Minibinder mutants against cytidine deaminase

The target is cytidine deaminase.

Target sequence: MERLVGIAKAASERAYAPYSRFPVGVALLTREGKVYEGANVENASYSLTICAERVAMGSAVGEGSRDFALLVLYTPTPHPTLPCGACRQFMAEFSPELEILVVYEGGRFETNLGSLFPQPFELDEELSRPSDREET

Starting binder sequence: RRRVAPVPEDPEDLSIAIEYFLGQARAGRADEQVLVNLVHWTYGAGDRENLRWAQRVLREARQ

A model of the two together, with the target as the first chain:
């Protein structure tokens, strides 16, 4: 656990966050025992910014891993930062129940994506699916 | 081999994986695949004590 926290913390120090000045670091452990890391990569066109979670998970998926065990999210702040809605949606694509350790200067706590994001965004067609909603 | 995760080539990854997944197994939160991986990883690491423990737990889970 502590080494994953250290990896996330070190990754946050390599963030490219000149616009928000709010670095985020991530350590991602797969069930196959591989560790990926990420830090936010901001862009002047803010819609092109890539959050730390997506950097790490994108790297893992790009190497053929889609089975995740734990994401450690680190911020150098006195208060905790949770994944944003876009990052929750991104992660829910692969691991809707992903275990998350949130670490900040004031402490740490465990949570999971299922409790943070119990109803991921679905396409309008998913929301109107007759098989799930109309059959009840 | 696809069902048994290879020993991570990075010694730091191997050590991190063993530490985390042993903790999960000791808390009763490891499925059979995790236990299988732990046996292979602890063997690859030369971790005799945890290898014996992981083998016992895996054997019990298969009963």
């Amino acid at each position: 656990m502590e080494r994953l926290v250290g990896i996330a913390k070190a990754a946050s120090e390599r963030a490219y966050a000149p616009y928000s000045r709010f670095p985020v670091g991530v350590a991602l452990l797969t069930r196959e025992g591989k560790v990926y890391e990420g830090a936010n990569v901001e862009n002047a066109s803010y819609s092109l910014t890539i959050c730390a979670e997506r950097v790490a998970m994108g790297s893992a998926v790009g190497e053929g891993s889609r089975d995740f065990a734990l994401l450690v999210l680190y911020t150098p702040t006195p208060h905790p930062t949770l994944p944003c809605g876009a990052c929750r949606q991104f992660m829910a694509e692969f691991s809707p129940e992903l275990e998350i350790l949130v670490v900040y200067e004031g402490g740490r706590f465990e949570t999971n994506l299922g409790s943070l994001f119990p109803q991921p965004f679905e396409l309008d067609e998913e929301l109107s699916r007759p098989s799930d909603r109309e059959e009840t | 081999r696809r069902r048994v995760a290879p020993v991570p080539e990075d010694p730091e990854d191997l050590s991190i994986a063993i530490e985390y997944f042993l903790g999960q197994a000791r808390a009763g939160r490891a499925d059979e695949q995790v236990l299988v991986n732990l046996v292979h990883w602890t063997y690859g690491a030369g971790d005799r004590e945890n290898l014996r423990w992981a083998q016992r737990v895996l054997r019990e889970a298969r009963q």

All structures and mutation effects here come from computation, and none is measured by experiment.

Mutant 1. The binder mutations A5T and D13K come out behind the starting design in the prediction. Loop residue Ala5 rests against target Glu32, whereas Thr5 holds no lasting contact. Lys13 in helix 1 still meets target Val35, as Asp13 does, but binder Ile16 loses its contact with that valine. Thinner packing may explain the decline, though either mutation could be responsible. The starting sequence remains the working design.

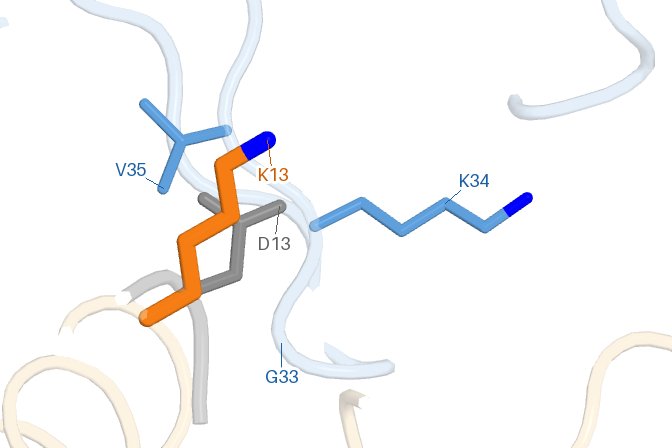
D13K is shown near target Gly33, Lys34 and Val35, with the old side chain in gray, the new one in orange and target residues in blue. Throughout, dashed lines are the polar contacts of just the one model drawn; the text goes by what most predictions agree on, which may be fewer bonds.

Mutant 2. I16W with F21W is predicted to be strongly deleterious. Both sites lie in helix 1, where Ile16 fits against target Arg3, Leu4 and Val35, and Phe21 against target Leu29, Arg31 and Ala69. With two tryptophans, the binder cannot be placed reliably on the target. Tryptophan is also hydrophobic, so excess bulk at one or both sites is the likely problem.

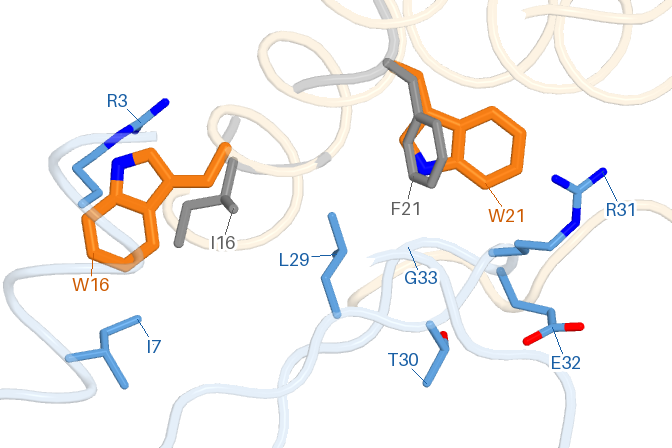
I16W and F21W are overlaid on the working design's pose beside target Arg3, Ile7 and Leu29 through Gly33.

Mutant 3. S15L is predicted to be about neutral and is not kept. Ser15 in helix 1 hydrogen-bonds to target Arg3 through both backbone and side chain. Leu15 only grazes that arginine, and the salt bridge from binder Glu19 to it also disappears. These polar links seem to contribute little net benefit, perhaps because water competes for the same groups.

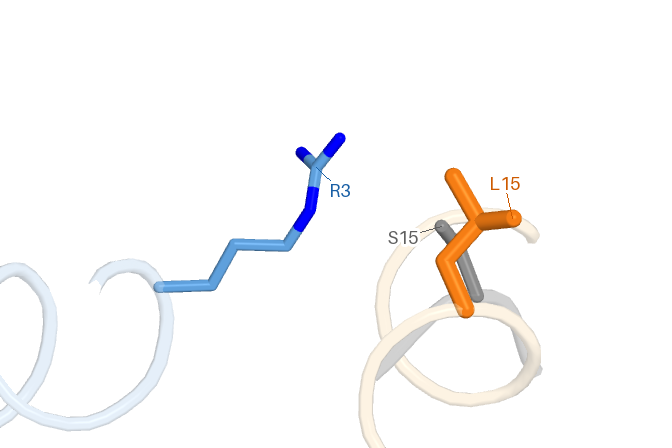
S15L is shown beside target Arg3.

Mutant 4. For P8H and E19I, the predicted effect is strongly negative. Loop residue Pro8 lies against target Gly33, while Glu19 in helix 1 hydrogen-bonds to the backbone of target Met1 and pairs with target Arg3. The mutant has no dependable binding geometry. It gives up both a rigid loop residue and a complementary charge, and either loss could contribute.

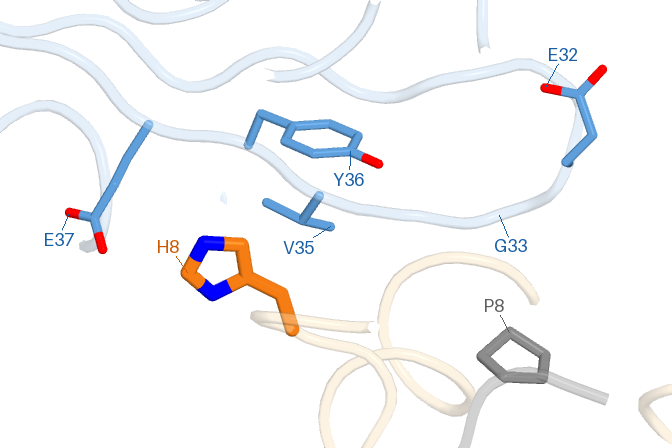
P8H is superimposed on the working design's pose near target Glu32, Gly33, Val35, Tyr36 and Glu37.

Mutant 5. A5G plus I16E is far inferior by the score. In the working design Ala5 touches target Glu32 and Ile16 covers target Arg3, Leu4 and Val35, but no trustworthy complex emerges for the mutant. A carboxylate is probably costly to bury against leucine and valine, even with an arginine nearby. Glycine may also loosen the binder's loop.

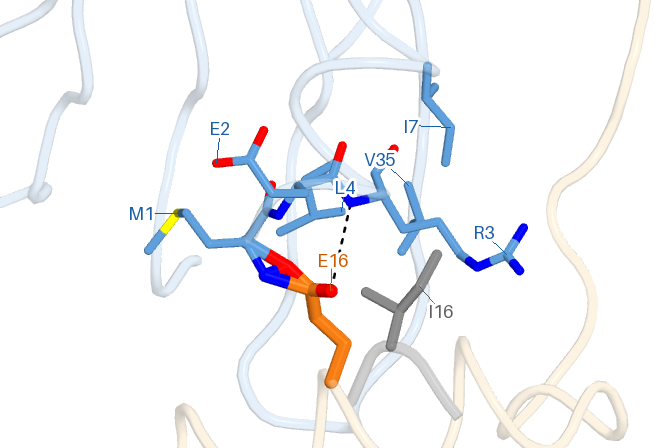
I16E is shown among target Met1, Glu2, Arg3, Leu4, Ile7 and Val35.

Mutant 6. With R2P and L51Q, the binder comes out ahead in the prediction. Neither loop position 2 nor position 51 in helix 3 keeps a steady hold on the target, before or after. Elsewhere, binder Asp13 gains a hydrogen bond to the backbone of target Val35, a strand residue. The benefit therefore looks indirect, possibly through a small shift in how the binder sits. Both mutations enter the working design.

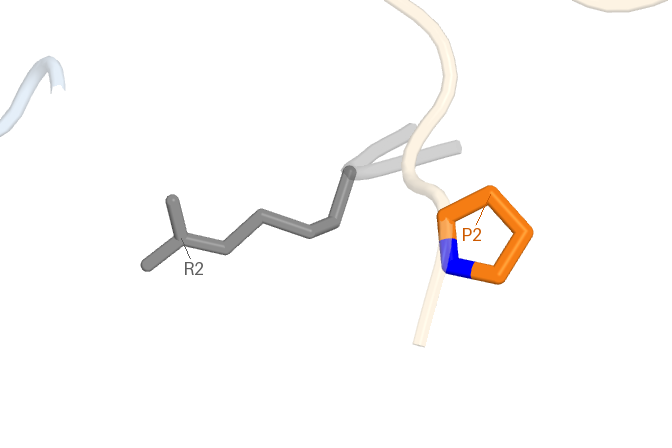
R2P is shown with the earlier binder laid onto the new pose and no target residue close enough to draw.

Mutant 7. Y43R and A61Y together are predicted to be beneficial. Position 43 is in helix 2 and position 61 in helix 3, and neither the old nor the new residues engage the target consistently. The contacts do not explain the gain, and neither mutation can be credited alone. Both are carried forward.

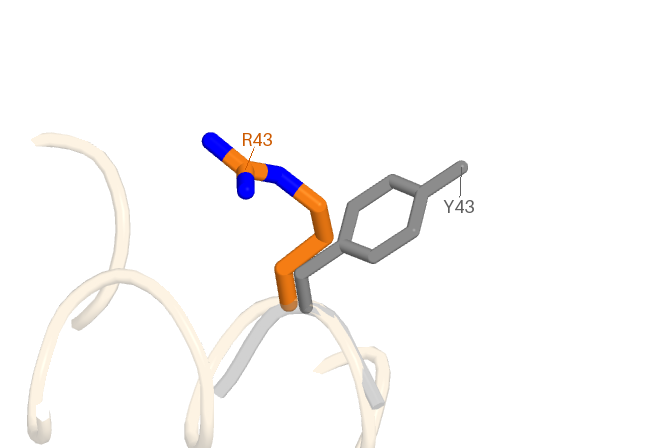
Y43R is shown with no target residue in drawing range.

Mutant 8. The pair E19D and Y20G falls far behind the working design in the prediction. Glu19 reaches target Met1 and Arg3, and its helix 1 neighbour Tyr20 lies across the hydrophobic side chains of target Met1, Leu29 and Leu70. The mutant's placement is uncertain. Glycine removes the whole ring and tends to destabilize helices, while aspartate shortens the acid's reach, so several losses may add up.

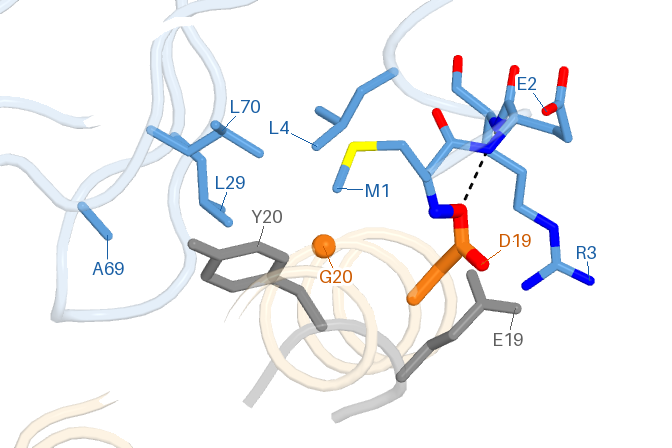
E19D and Y20G are shown near target residues including Met1, Arg3, Leu29 and Leu70.

Mutant 9. A17L with V34M has a large negative predicted effect. Ala17 in helix 1 sits against target Gly33, and binder Val34 in helix 2 just brushes target Arg31. The mutant finds no convincing position on the target. Because glycine has no side chain, an alanine can approach its backbone closely, and leucine may be too large for that space. A cost from Met34 cannot be excluded.

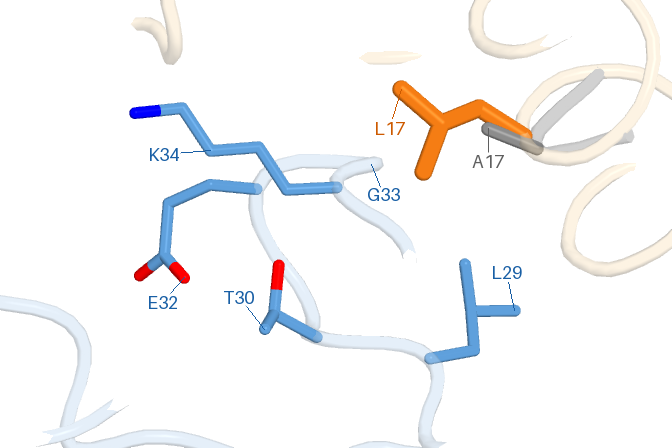
A17L is laid onto the working design's pose beside target Leu29, Thr30, Glu32, Gly33 and Lys34.

Mutant 10. By the score, D13Y combined with F21L is greatly inferior. Asp13 both touches target Val35 and hydrogen-bonds to its backbone, while Phe21 contacts target Leu29, Arg31 and Ala69. The modelled mutant complex is too uncertain to show new contacts. Tyrosine may be unable to reproduce the short polar link, and leucine may fill the space of the flat phenyl ring poorly.

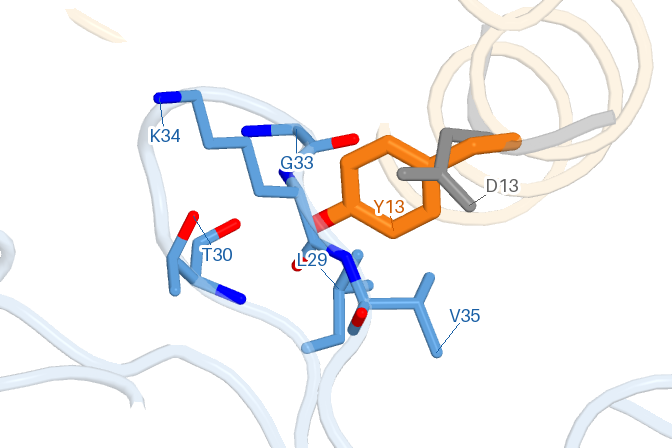
D13Y is overlaid on the working design's pose near target Leu29, Thr30, Gly33, Lys34 and Val35.

Mutant 11. P8H and Y20F are predicted to be highly deleterious together. Phe20 keeps the tyrosine's contacts with target Met1, Leu29 and Leu70, so that packing does not appear to need the hydroxyl. His8, however, loses the proline's contact with target Gly33, and binder Ala5 comes away from target Glu32. The contacts point toward the loop as the source of the loss, although this pair does not separate the two mutations.

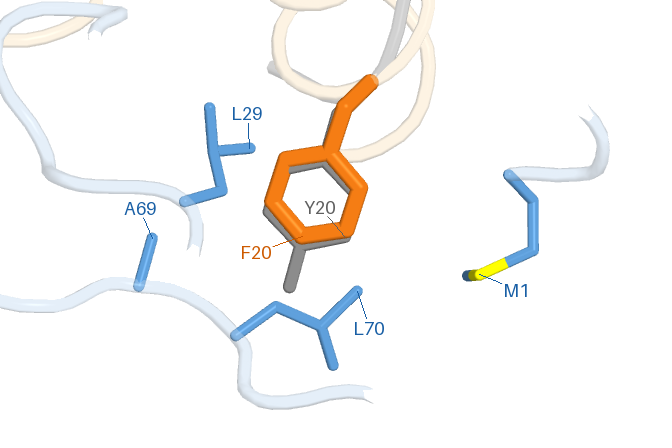
Y20F is shown with target Met1, Leu29, Ala69 and Leu70.

Mutant 12. V57A comes out roughly level with the working design in the prediction. Neither valine nor alanine at this helix 3 position makes a persistent target contact, which is consistent with the tolerance for a smaller side chain. The working design keeps Val57.

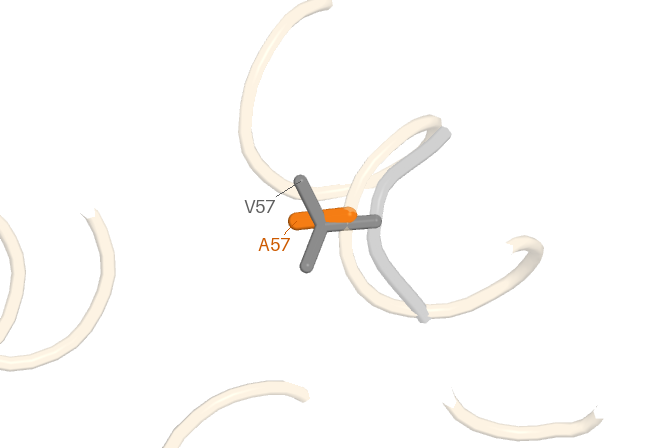
V57A is shown without target residues, as none is close enough to draw.

Mutant 13. The predicted effect of E12D with A17V is sharply negative. Glu12 in helix 1 forms a salt bridge with target Arg3, and Ala17 faces target Gly33. No reliable docked arrangement remains after mutation. Aspartate keeps the charge but may fall short of the arginine, while the branched valine may crowd the target strand and is less suited to a helix than alanine.

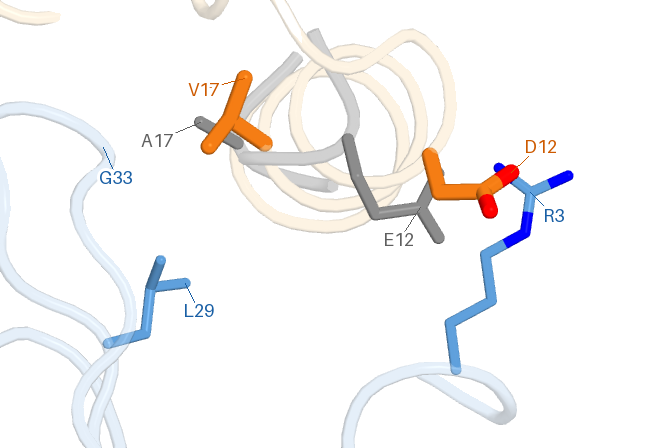
A17V and E12D are shown with target Arg3, Leu29 and Gly33.

Mutant 14. P8H alone comes out far behind in the prediction. As in mutant 11, His8 fails to hold target Gly33, and binder Ala5 loses target Glu32. This single mutation is thus enough for a large loss and could account for mutants 4 and 11, leaving the effects of E19I and Y20F unresolved. Proline restricts its own backbone, which probably helps hold this stretch of loop against the target.

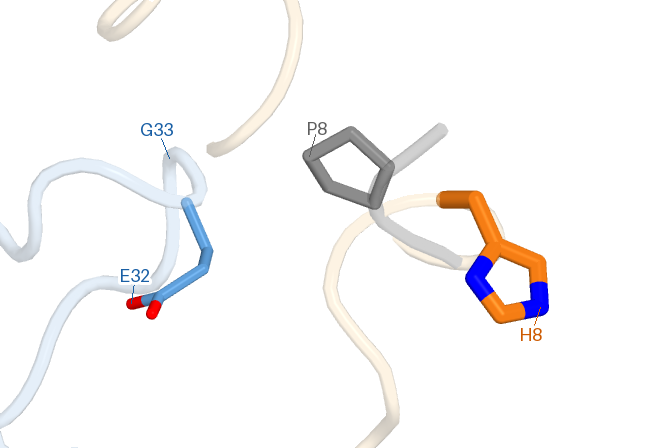
P8H is shown next to target Glu32 and Gly33.

Mutant 15. V4P is superior by the score and joins the working design. Neither Val4 nor Pro4 has a stable target contact, so the contacts offer no direct explanation. One possibility is that proline stiffens the loop carrying binder Ala5 and Pro8, reducing the cost of ordering it in the complex.

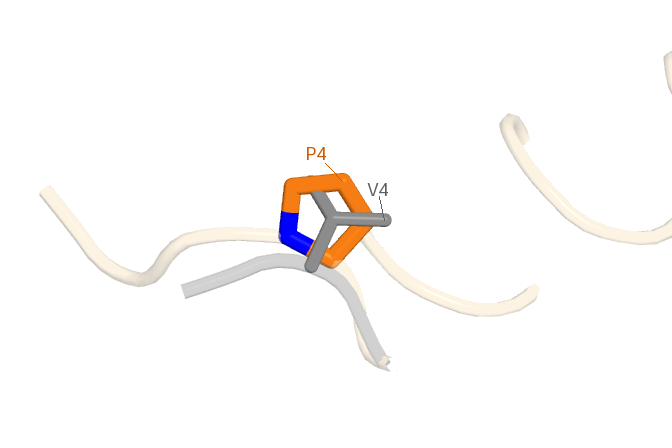
V4P is shown with no target residue near enough to be included.

Mutant 16. P6F together with S15E is predicted to be severely deleterious. Loop residue Pro6 only skims target Glu32, whereas Phe6 lies against target Glu32 and Lys34. Glu15 trades the serine's hydrogen bonds to target Arg3 for packing and a salt bridge. Meanwhile, binder Ala5 loses target Glu32, binder Asp13 loses its hydrogen bond to target Val35, and binder Glu19 loses its salt bridge to target Arg3. The new contacts may come at the cost of displacing a better overall fit.

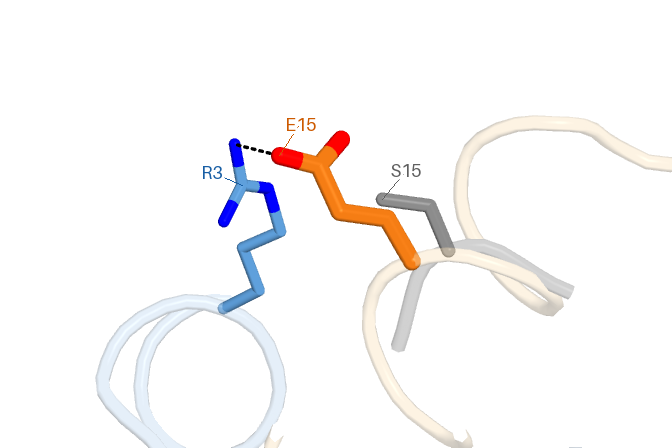
S15E is shown alongside target Arg3.

Mutant 17. E12Y and A17M leave the binder far behind in the prediction. Tyrosine removes the charge with which Glu12 pairs with target Arg3, and methionine puts a long side chain where Ala17 meets target Gly33. The binding mode is left unresolved. Leucine, valine and methionine at position 17 all accompany large losses, which suggests a tight size limit, though each comes with a second mutation.

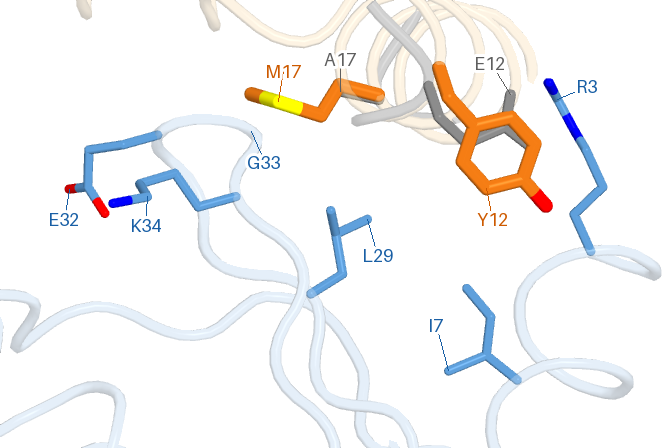
A17M and E12Y are superimposed on the working design's pose near target Arg3, Ile7, Leu29 and Glu32 through Lys34.

Mutant 18. I16Y plus Q33D is much inferior by the score. Tyr16 still touches target Arg3 and Leu4 but lacks the isoleucine's contact with target Val35. Binder Asp13 loses its hydrogen bond to that valine, and target Arg3 loses the backbone hydrogen bond from binder Ser15 and the salt bridge from binder Glu19. Binder position 33 in helix 2 makes only glancing contact with target Arg31 either way. The larger ring plausibly shifts helix 1, although the added charge may also matter.

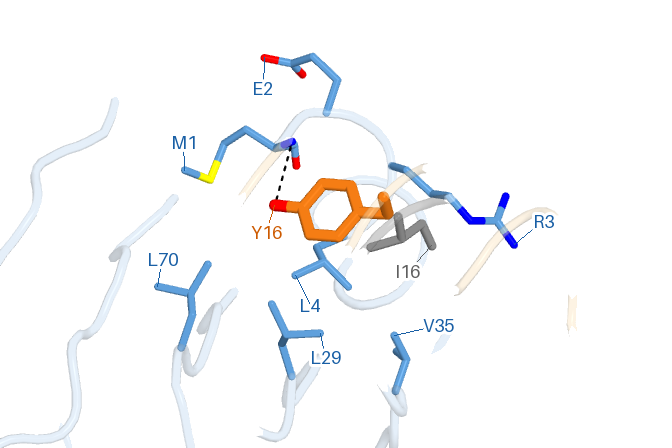
I16Y is shown among target residues including Arg3, Leu4, Leu29 and Val35.

Mutant 19. For I16E with F21V, the predicted effect is very negative. Ile16 contacts target Arg3, Leu4 and Val35, and Phe21 contacts target Leu29, Arg31 and Ala69, but the mutant settles into no credible complex. A charge at the first site and a smaller side chain at the second probably undermine the hydrophobic face of helix 1, in line with mutants 5 and 10.

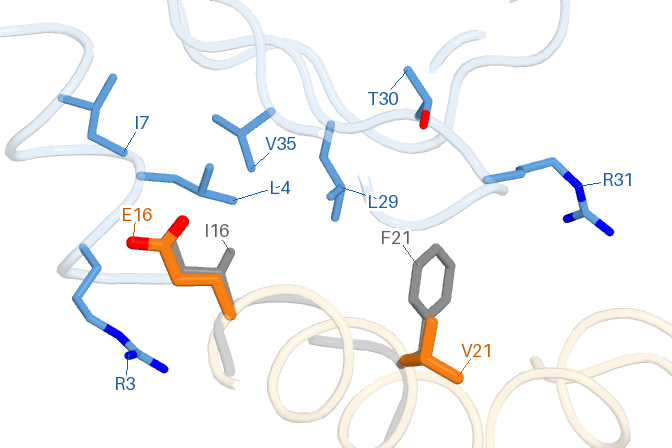
I16E and F21V are laid onto the working design's pose near target residues including Arg3, Leu4, Leu29, Arg31 and Val35.

The best design of the series is mutant 15, which carries R2P, V4P, Y43R, L51Q and A61Y. It comes out far ahead of the starting design in the prediction, and its interface is modelled with confidence.

Final binder sequence: RPRPAPVPEDPEDLSIAIEYFLGQARAGRADEQVLVNLVHWTRGAGDRENQRWAQRVLREYRQ

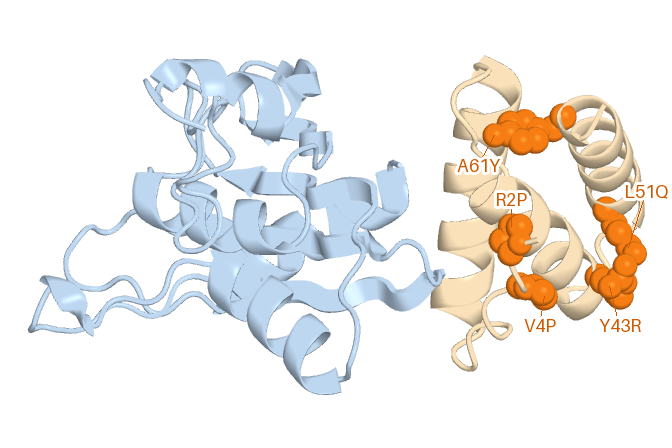
The final complex is shown with the target in pale blue, the binder in pale orange and the side chains that differ from the start as orange spheres.

Against this target, the predictions favor a helix with a closely fitted hydrophobic face. Binder Ile16 supplies a medium aliphatic side chain for target Leu4 and Val35, and Ala17 a very small one opposite target Gly33. The aromatic rings of binder Tyr20 and Phe21 cover target Met1, Leu29, Ala69 and Leu70. These preferences are inferred from paired mutations, so the weight of each position is uncertain.

Around that face, the favored design pairs Glu12 and Glu19 with target Arg3 and hydrogen-bonds Asp13 to the backbone of target Val35. The links from binder Ser15 and Glu19 to the arginine can be lost with little predicted change. Binder Asp31 and Asn37 engage target Arg31, and binder Trp41 covers target Glu32 and Gly33, but no mutant tests them. In the binder's first loop, the predictions favor keeping Pro8 against target Gly33, with Ala5 against target Glu32.

The predictions argue against histidine at binder position 8 and, less directly, against charge or a large ring at 16, added bulk at 17, glycine at 20, and larger or smaller replacements for Phe21. Every predicted gain comes from positions without steady target contact, including prolines near the binder's N terminus, so the favored approach is to preserve the contact face and vary the scaffold around it.